# Reading a nanobody interface with the CSF-1 receptor

The starting design is a 124-residue nanobody that sits against the strands and an adjoining loop of an Ig-like C2-type domain of the human macrophage colony-stimulating factor 1 (CSF-1) receptor.

Target sequence: AYLNLSSEQNLIQEVTVGEGLNLKVMVEAYPGLQGFNWTYLGPFSDHQPEPKLANATTKDTYRHTFTLSLPRLKPSEAGRYSFLARNPGGWRALTFELTLR

Starting nanobody: QVQLQESGGGLVQAGESLRLSCAASGGTSDLLLLGWFRQAPGKEREFVASINLIIDKTYAMDFVKGRFTISRDNSKNTLYLQMNSLKPEDTAVYYCAAKAVVYRGGRLGPKTYWGQGTQVTVSS

Residues are numbered sequentially along each chain, without an antibody numbering scheme. Of the nanobody's three binding loops, CDR1 meets target L41, F44, L84 and W91. CDR2 reaches a surface that includes target R80, W91 and E97, while CDR3 lies along target Q34 to T39 and L84 to R86. All three loops join framework residues in surrounding target F44.

All structures and outcomes here are computed predictions, untested by experiment. Each design makes one nanobody substitution in the working design, the best so far, and is compared with it.

## 1. Y103S

What happens when Y103S puts a small polar side chain in CDR3?

The design ranks worse. Y103 rests against target Q34 and R86 and hydrogen-bonds to the Q34 backbone, whereas serine only grazes R86. Nanobody I54 and V101 also lose contact with target W91 and L84, respectively. Serine is probably too short to cover this surface.

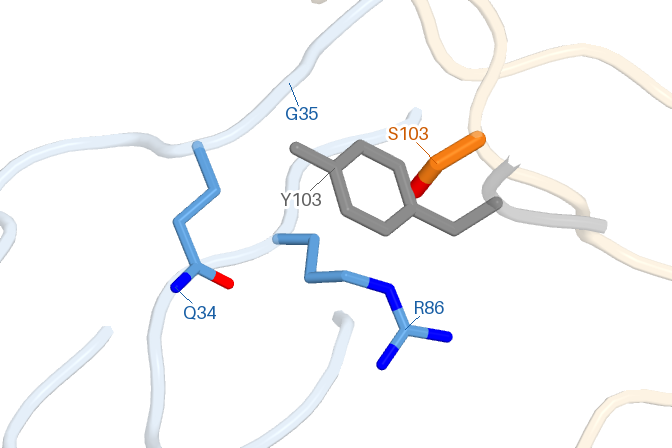
Y103S beside target Q34, G35 and R86, with the old side chain gray, the new one orange and target residues blue. Throughout, dashed lines are the polar contacts of just the one model drawn; the discussion ignores those that don't recur across predictions.

## 2. I54V

How does the complex respond to I54V in CDR2?

The modelled interaction gets weaker. Isoleucine spans target W91 and A93, but valine, one carbon smaller, keeps only A93. Both are hydrophobic, so reach is the likely difference.

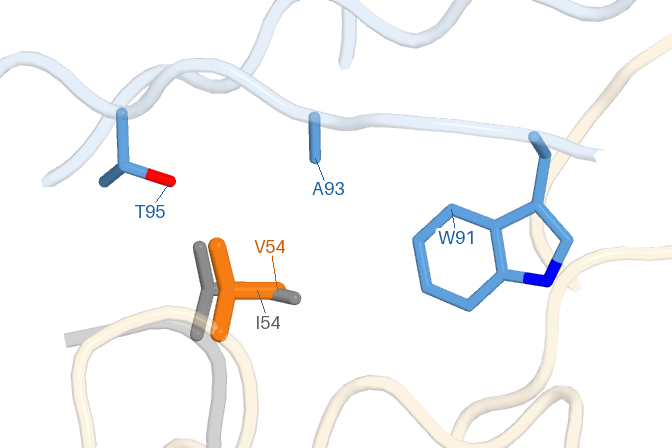
I54V with target W91, A93 and T95.

## 3. D30G

What does D30G do in CDR1?

It is strongly disfavored by the calculation. D30 hydrogen-bonds to target W91, which glycine merely brushes. Losing that bond is a plausible cause, and glycine's flexibility may also loosen the loop.

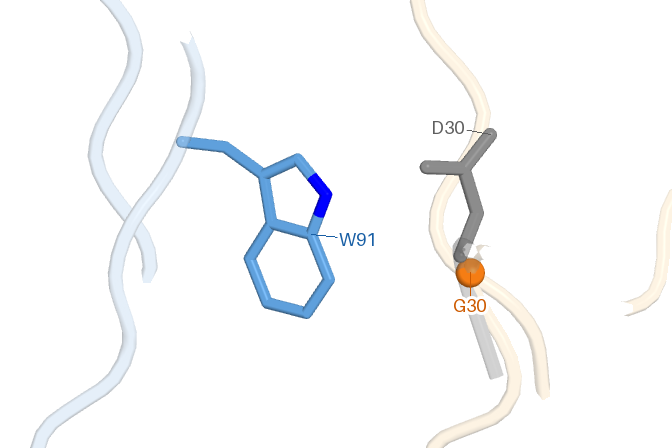
D30G next to target W91.

## 4. P110V

How does P110V, in CDR3, compare with the working design?

The modelled interface improves, and V110 is carried forward. Proline and valine both lie against target T39, so the contacts do not explain the gain. Valine may better suit an extended backbone beside the target strand.

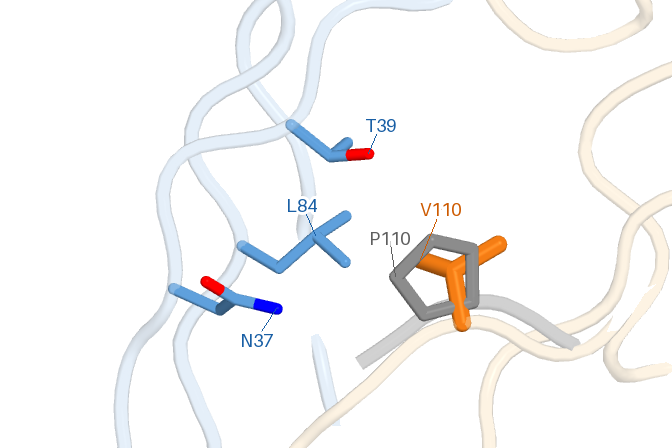
P110V with target N37, T39 and L84.

## 5. L108Y

What follows when L108Y brings a phenol ring into CDR3?

The design ranks far worse. L108 nestles among target G35, F36, L84, A85 and R86, and its backbone hydrogen-bonds to target N37. The tyrosine variant cannot be placed reliably, so its contacts are unknown. One possibility is that the site has no suitable place for the hydroxyl.

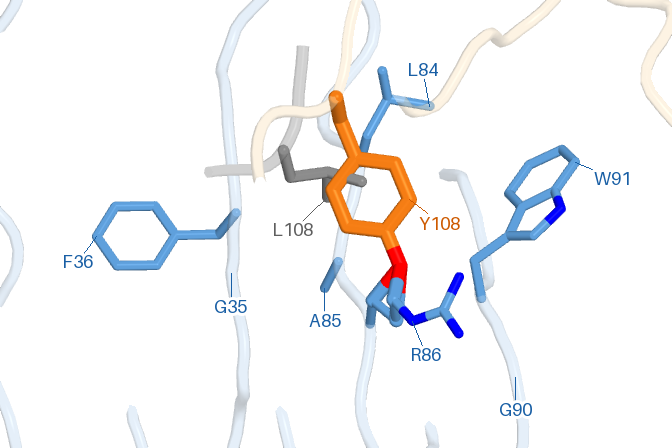
L108Y with target G35, F36, L84, A85, R86, G90 and W91.

## 6. D56G

What is the effect of D56G in CDR2?

The ranking hardly moves, and D56 stays. Neither residue has a lasting contact with the target, which probably explains the indifference. Nanobody T112 loses contact with target F44 at no evident cost.

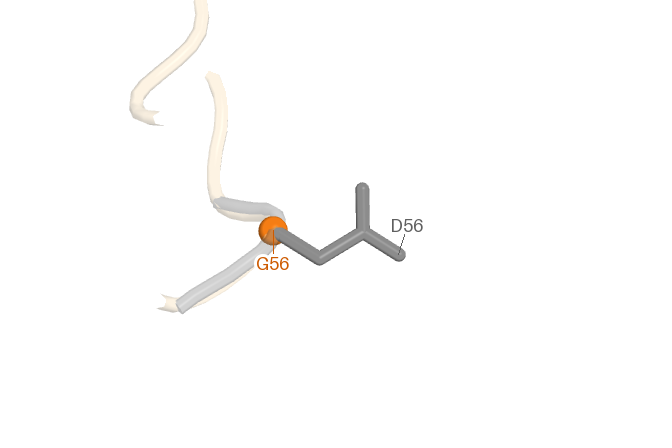
D56G, with no target residue near enough to draw.

## 7. R107Y

How does exchanging a charge for a ring through R107Y affect the design?

The calculation has no clear preference, so R107 remains. This CDR3 arginine does not consistently engage the target, and tyrosine only skims target N37. The contact between nanobody T112 and target F44 again disappears.

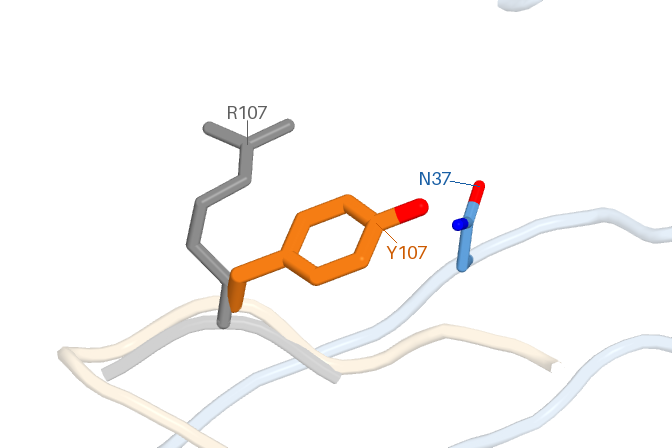
R107Y near target N37.

## 8. T58S

What comes of removing a methyl group from CDR2 with T58S?

The design ranks about level, and T58 is retained. Threonine's faint contact with target R80 is absent with serine. A salt bridge from nanobody K99 and a hydrogen bond from T112, both to target D46, also go, suggesting that they contribute little overall.

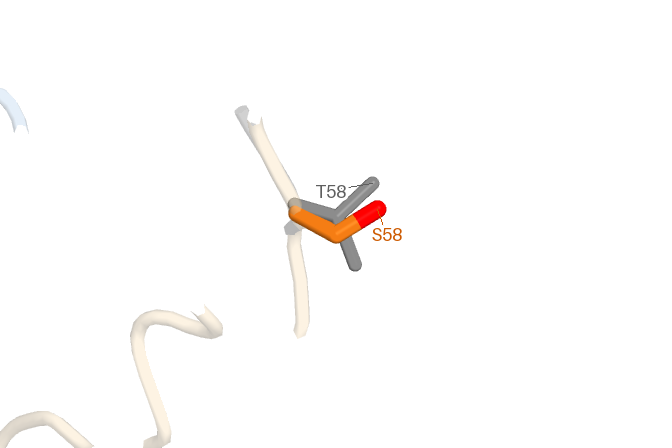
T58S, with no target residue within drawing distance.

## 9. Y59H

Where does Y59H, in CDR2, leave the modelled interaction?

It is about as strong as before, and Y59 stays. Tyrosine leans on target P43, which histidine scarcely reaches. Nanobody F47 and S50 lose their links to P43, and I54 leaves target W91. Meanwhile nanobody L32, F37 and W114 gain contacts with target L41, S45 and D46, respectively, perhaps offsetting those losses.

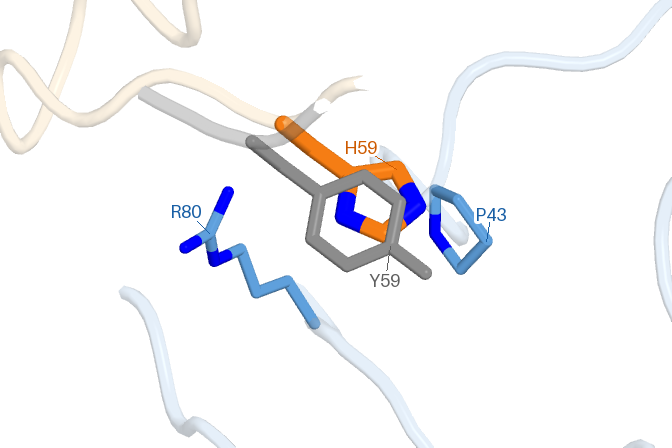
Y59H with target P43 and R80.

## 10. L33R

What happens when L33R places a positive charge in CDR1?

The modelled interface deteriorates sharply. Leucine sits against target F44, while arginine instead meets target L41 and hydrogen-bonds to its backbone. Nanobody S50, I55 and V101 also lose their links to target P43, R80 and L84, respectively. The new bond probably cannot repay the cost of a long, charged side chain in a hydrophobic patch.

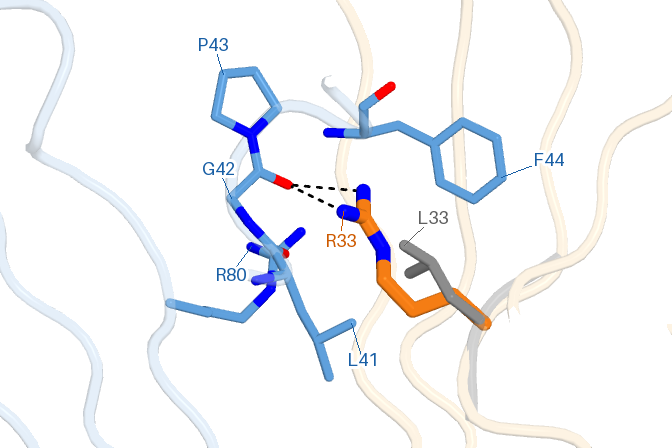
L33R with target L41, G42, P43, F44 and R80.

## 11. N52D

What happens when N52D places a negative charge in CDR2?

The substitution is predicted to stabilize the complex, and D52 joins V110 in the working design. Asparagine makes only glancing contact with target L41, R80 and T95. Aspartate, similar in size, settles against R80 in a salt bridge.

Nanobody Y59 also comes to rest on target R80 and gains hydrogen bonds to it and to target E97. This polar network likely outweighs the links lost from nanobody I55, K99 and T112 to target R80, S45 and F44, respectively.

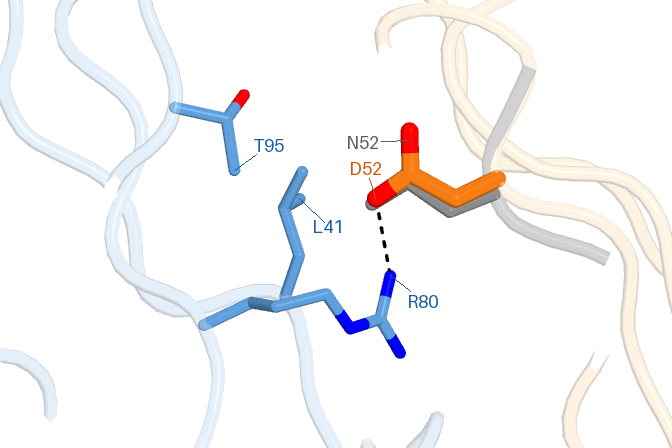
N52D with target L41, R80 and T95.

## 12. R107Y

How does R107Y fare now that the nanobody carries D52?

Again the ranking is essentially unchanged, and R107 stays. Arginine still has no persistent partner and tyrosine still just grazes target N37, so this CDR3 position appears peripheral.

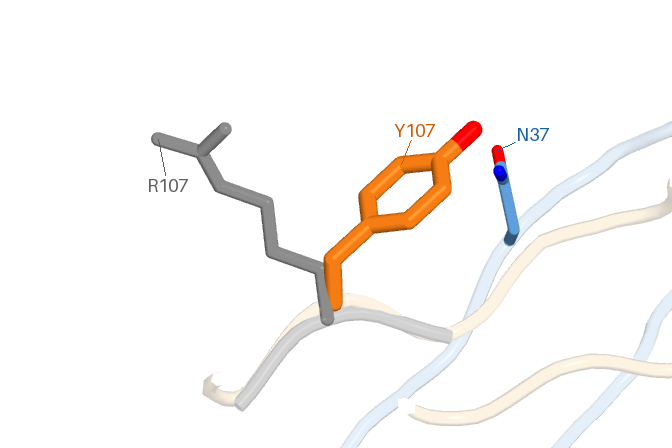
R107Y beside target N37.

## 13. Y103F

What does removing a hydroxyl from CDR3 with Y103F do?

The modelled interface holds steady, and Y103 is kept. Both rings lie against target Q34 and R86, and tyrosine's earlier hydrogen bond is already absent from the working design. Together with Y103S, this suggests that the ring matters more than the hydroxyl.

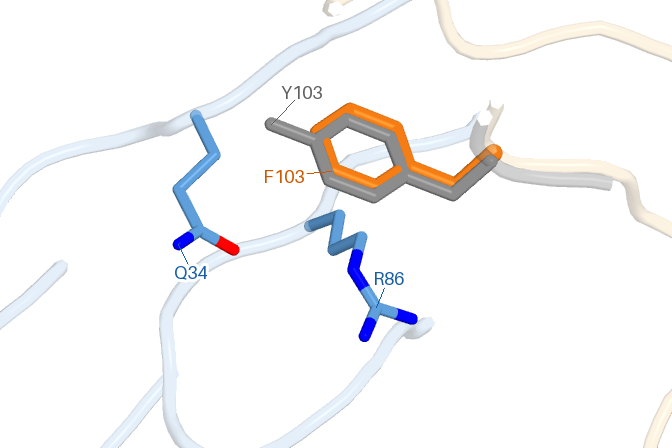
Y103F with target Q34 and R86.

## 14. G35V

What results from adding a side chain to CDR1 through G35V?

It is neither favored nor disfavored by the calculation, so glycine remains. Nanobody G35 lightly touches target F44, while valine finds no stable contact. Nanobody L33, S50 and A97 lose their packing against F44, and the contacts do not explain why this costs so little.

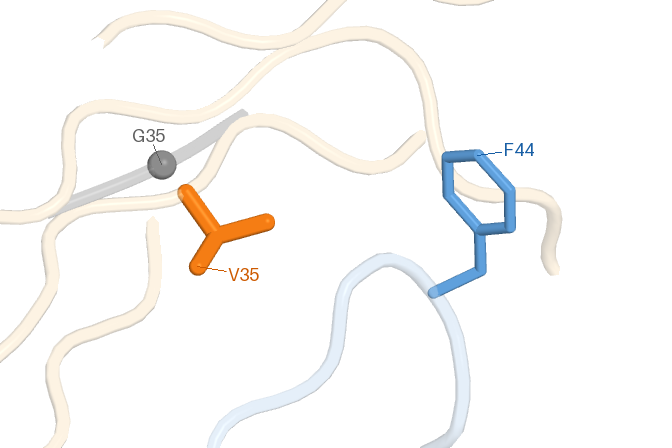
G35V near target F44.

## 15. L32P

How does the complex take L32P in CDR1?

Proline is predicted to destabilize it. Leucine covers target L84 and W91, whereas proline hardly reaches W91. Nanobody D30 gains packing against W91, but I54 loses it, and Y59 no longer rests on target E97. The lost hydrophobic cover is a likely cause, possibly compounded by proline's constraint on the backbone.

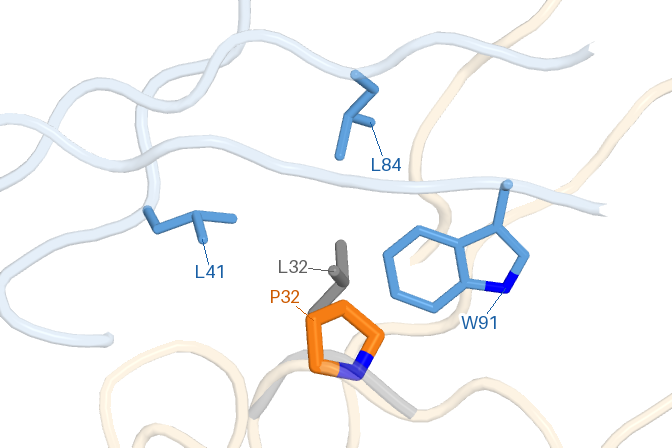
L32P with target L41, L84 and W91.

## 16. S29T

What does an extra methyl group from S29T bring to CDR1?

The modelled interaction stays much the same, and S29 is retained. Serine and threonine both have only marginal contact with target W91, so the methyl apparently finds little to engage.

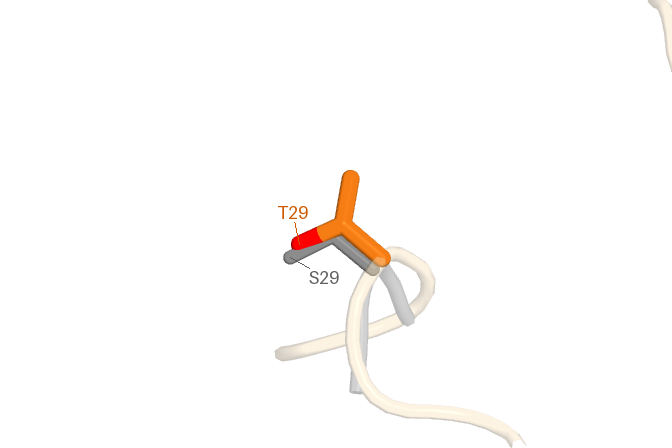
S29T, with no target residue close enough to show.

## 17. L108F

How does L108F, which puts a phenyl ring in CDR3, compare?

It ranks alongside the working design, which keeps L108. Phenylalanine preserves leucine's contacts with target G35, F36, L84, A85 and R86 and adds W91. The backbone hydrogen bond to target N37 goes, as does the packing of nanobody Y59 against target E97.

Since a ring fits, tyrosine's hydroxyl is the likelier problem in L108Y, although that design lacks D52 and the comparison is imperfect.

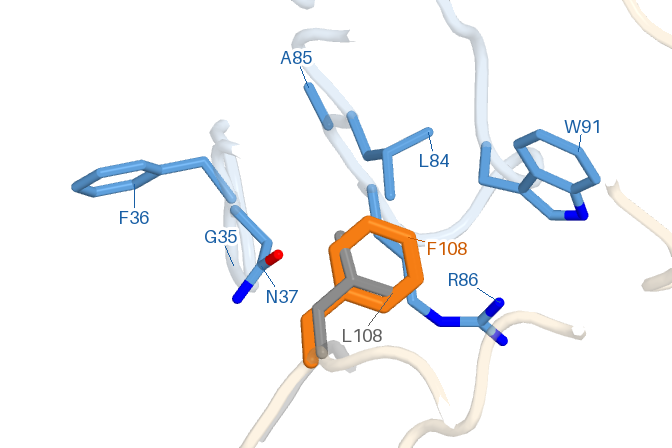
L108F with target G35, F36, N37, L84, A85, R86 and W91.

## 18. Y103K

What is the outcome of Y103K in CDR3?

The modelled interaction gets weaker. Tyrosine's contacts with target Q34 and R86 vanish, and lysine forms no lasting replacement. It lacks a flat face to lay against them, and its positive charge may be repelled by R86.

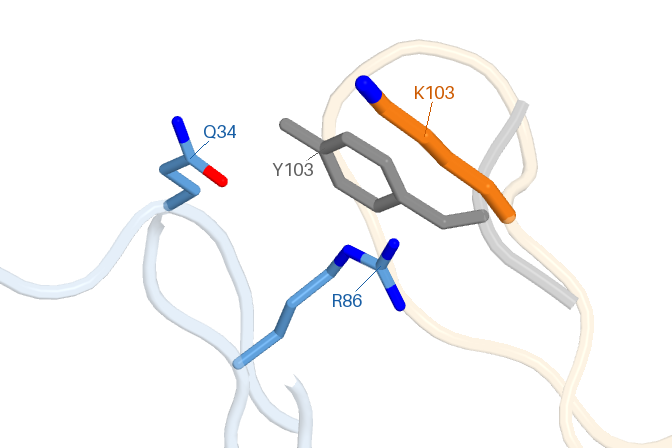
Y103K with target Q34 and R86.

## 19. I54L

What does moving a side-chain branch with I54L do in CDR2?

The design ranks about the same, and I54 stays. Leucine, like isoleucine, reaches target W91 and A93, although nanobody L32 loses contact with target L84. Set beside I54V, this suggests that size matters more than branching here.

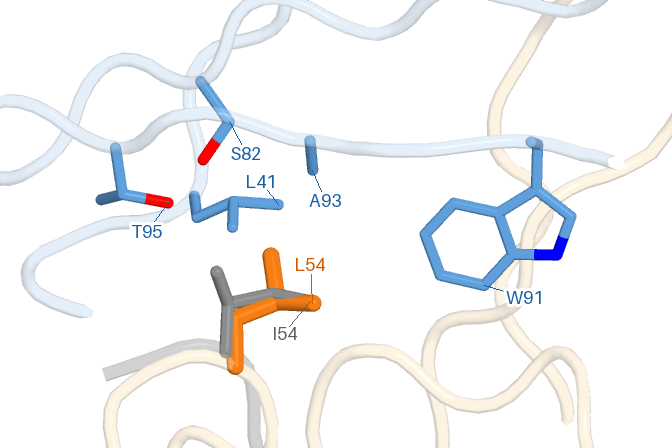
I54L with target L41, S82, W91, A93 and T95.

## The resulting design

The best design overall carries P110V and N52D. It ranks far better than the starting nanobody, and its interface is predicted with confidence.

Final sequence: QVQLQESGGGLVQAGESLRLSCAASGGTSDLLLLGWFRQAPGKEREFVASIDLIIDKTYAMDFVKGRFTISRDNSKNTLYLQMNSLKPEDTAVYYCAAKAVVYRGGRLGVKTYWGQGTQVTVSS

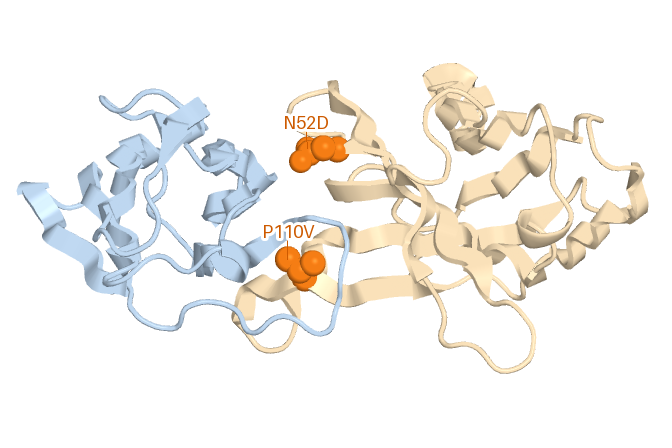
The whole final complex, with the target pale blue, the nanobody pale orange and the substituted side chains V110 and D52 as orange spheres.

## What this target wants from a binder

Around target L84, W91 and A93, the predictions favor hydrophobic cover with enough reach: leucine at nanobody position 32 and isoleucine or leucine at 54, alongside a hydrogen bond from D30 to W91. Near target R80 and E97, they favor complementary charge, with aspartate at nanobody position 52 facing R80. Nanobody K57 and Y59 complete that modelled network, though their separate contributions to it are not isolated.

Along CDR3, the calculation prefers an aromatic ring at 103 against target Q34 and R86, leucine or phenylalanine at 108, and valine over proline at 110 beside target T39. Target F44 sits in a largely hydrophobic surround that includes nanobody L33, F37 and F47, although some of its contacts appear dispensable.

The predictions weigh most heavily against glycine at nanobody position 30, arginine at 33 and tyrosine at 108. They also disfavor proline at 32, valine at 54, and serine or lysine at 103. The substitutions tried at 29, 35, 56, 58, 59 and 107 make little predicted difference.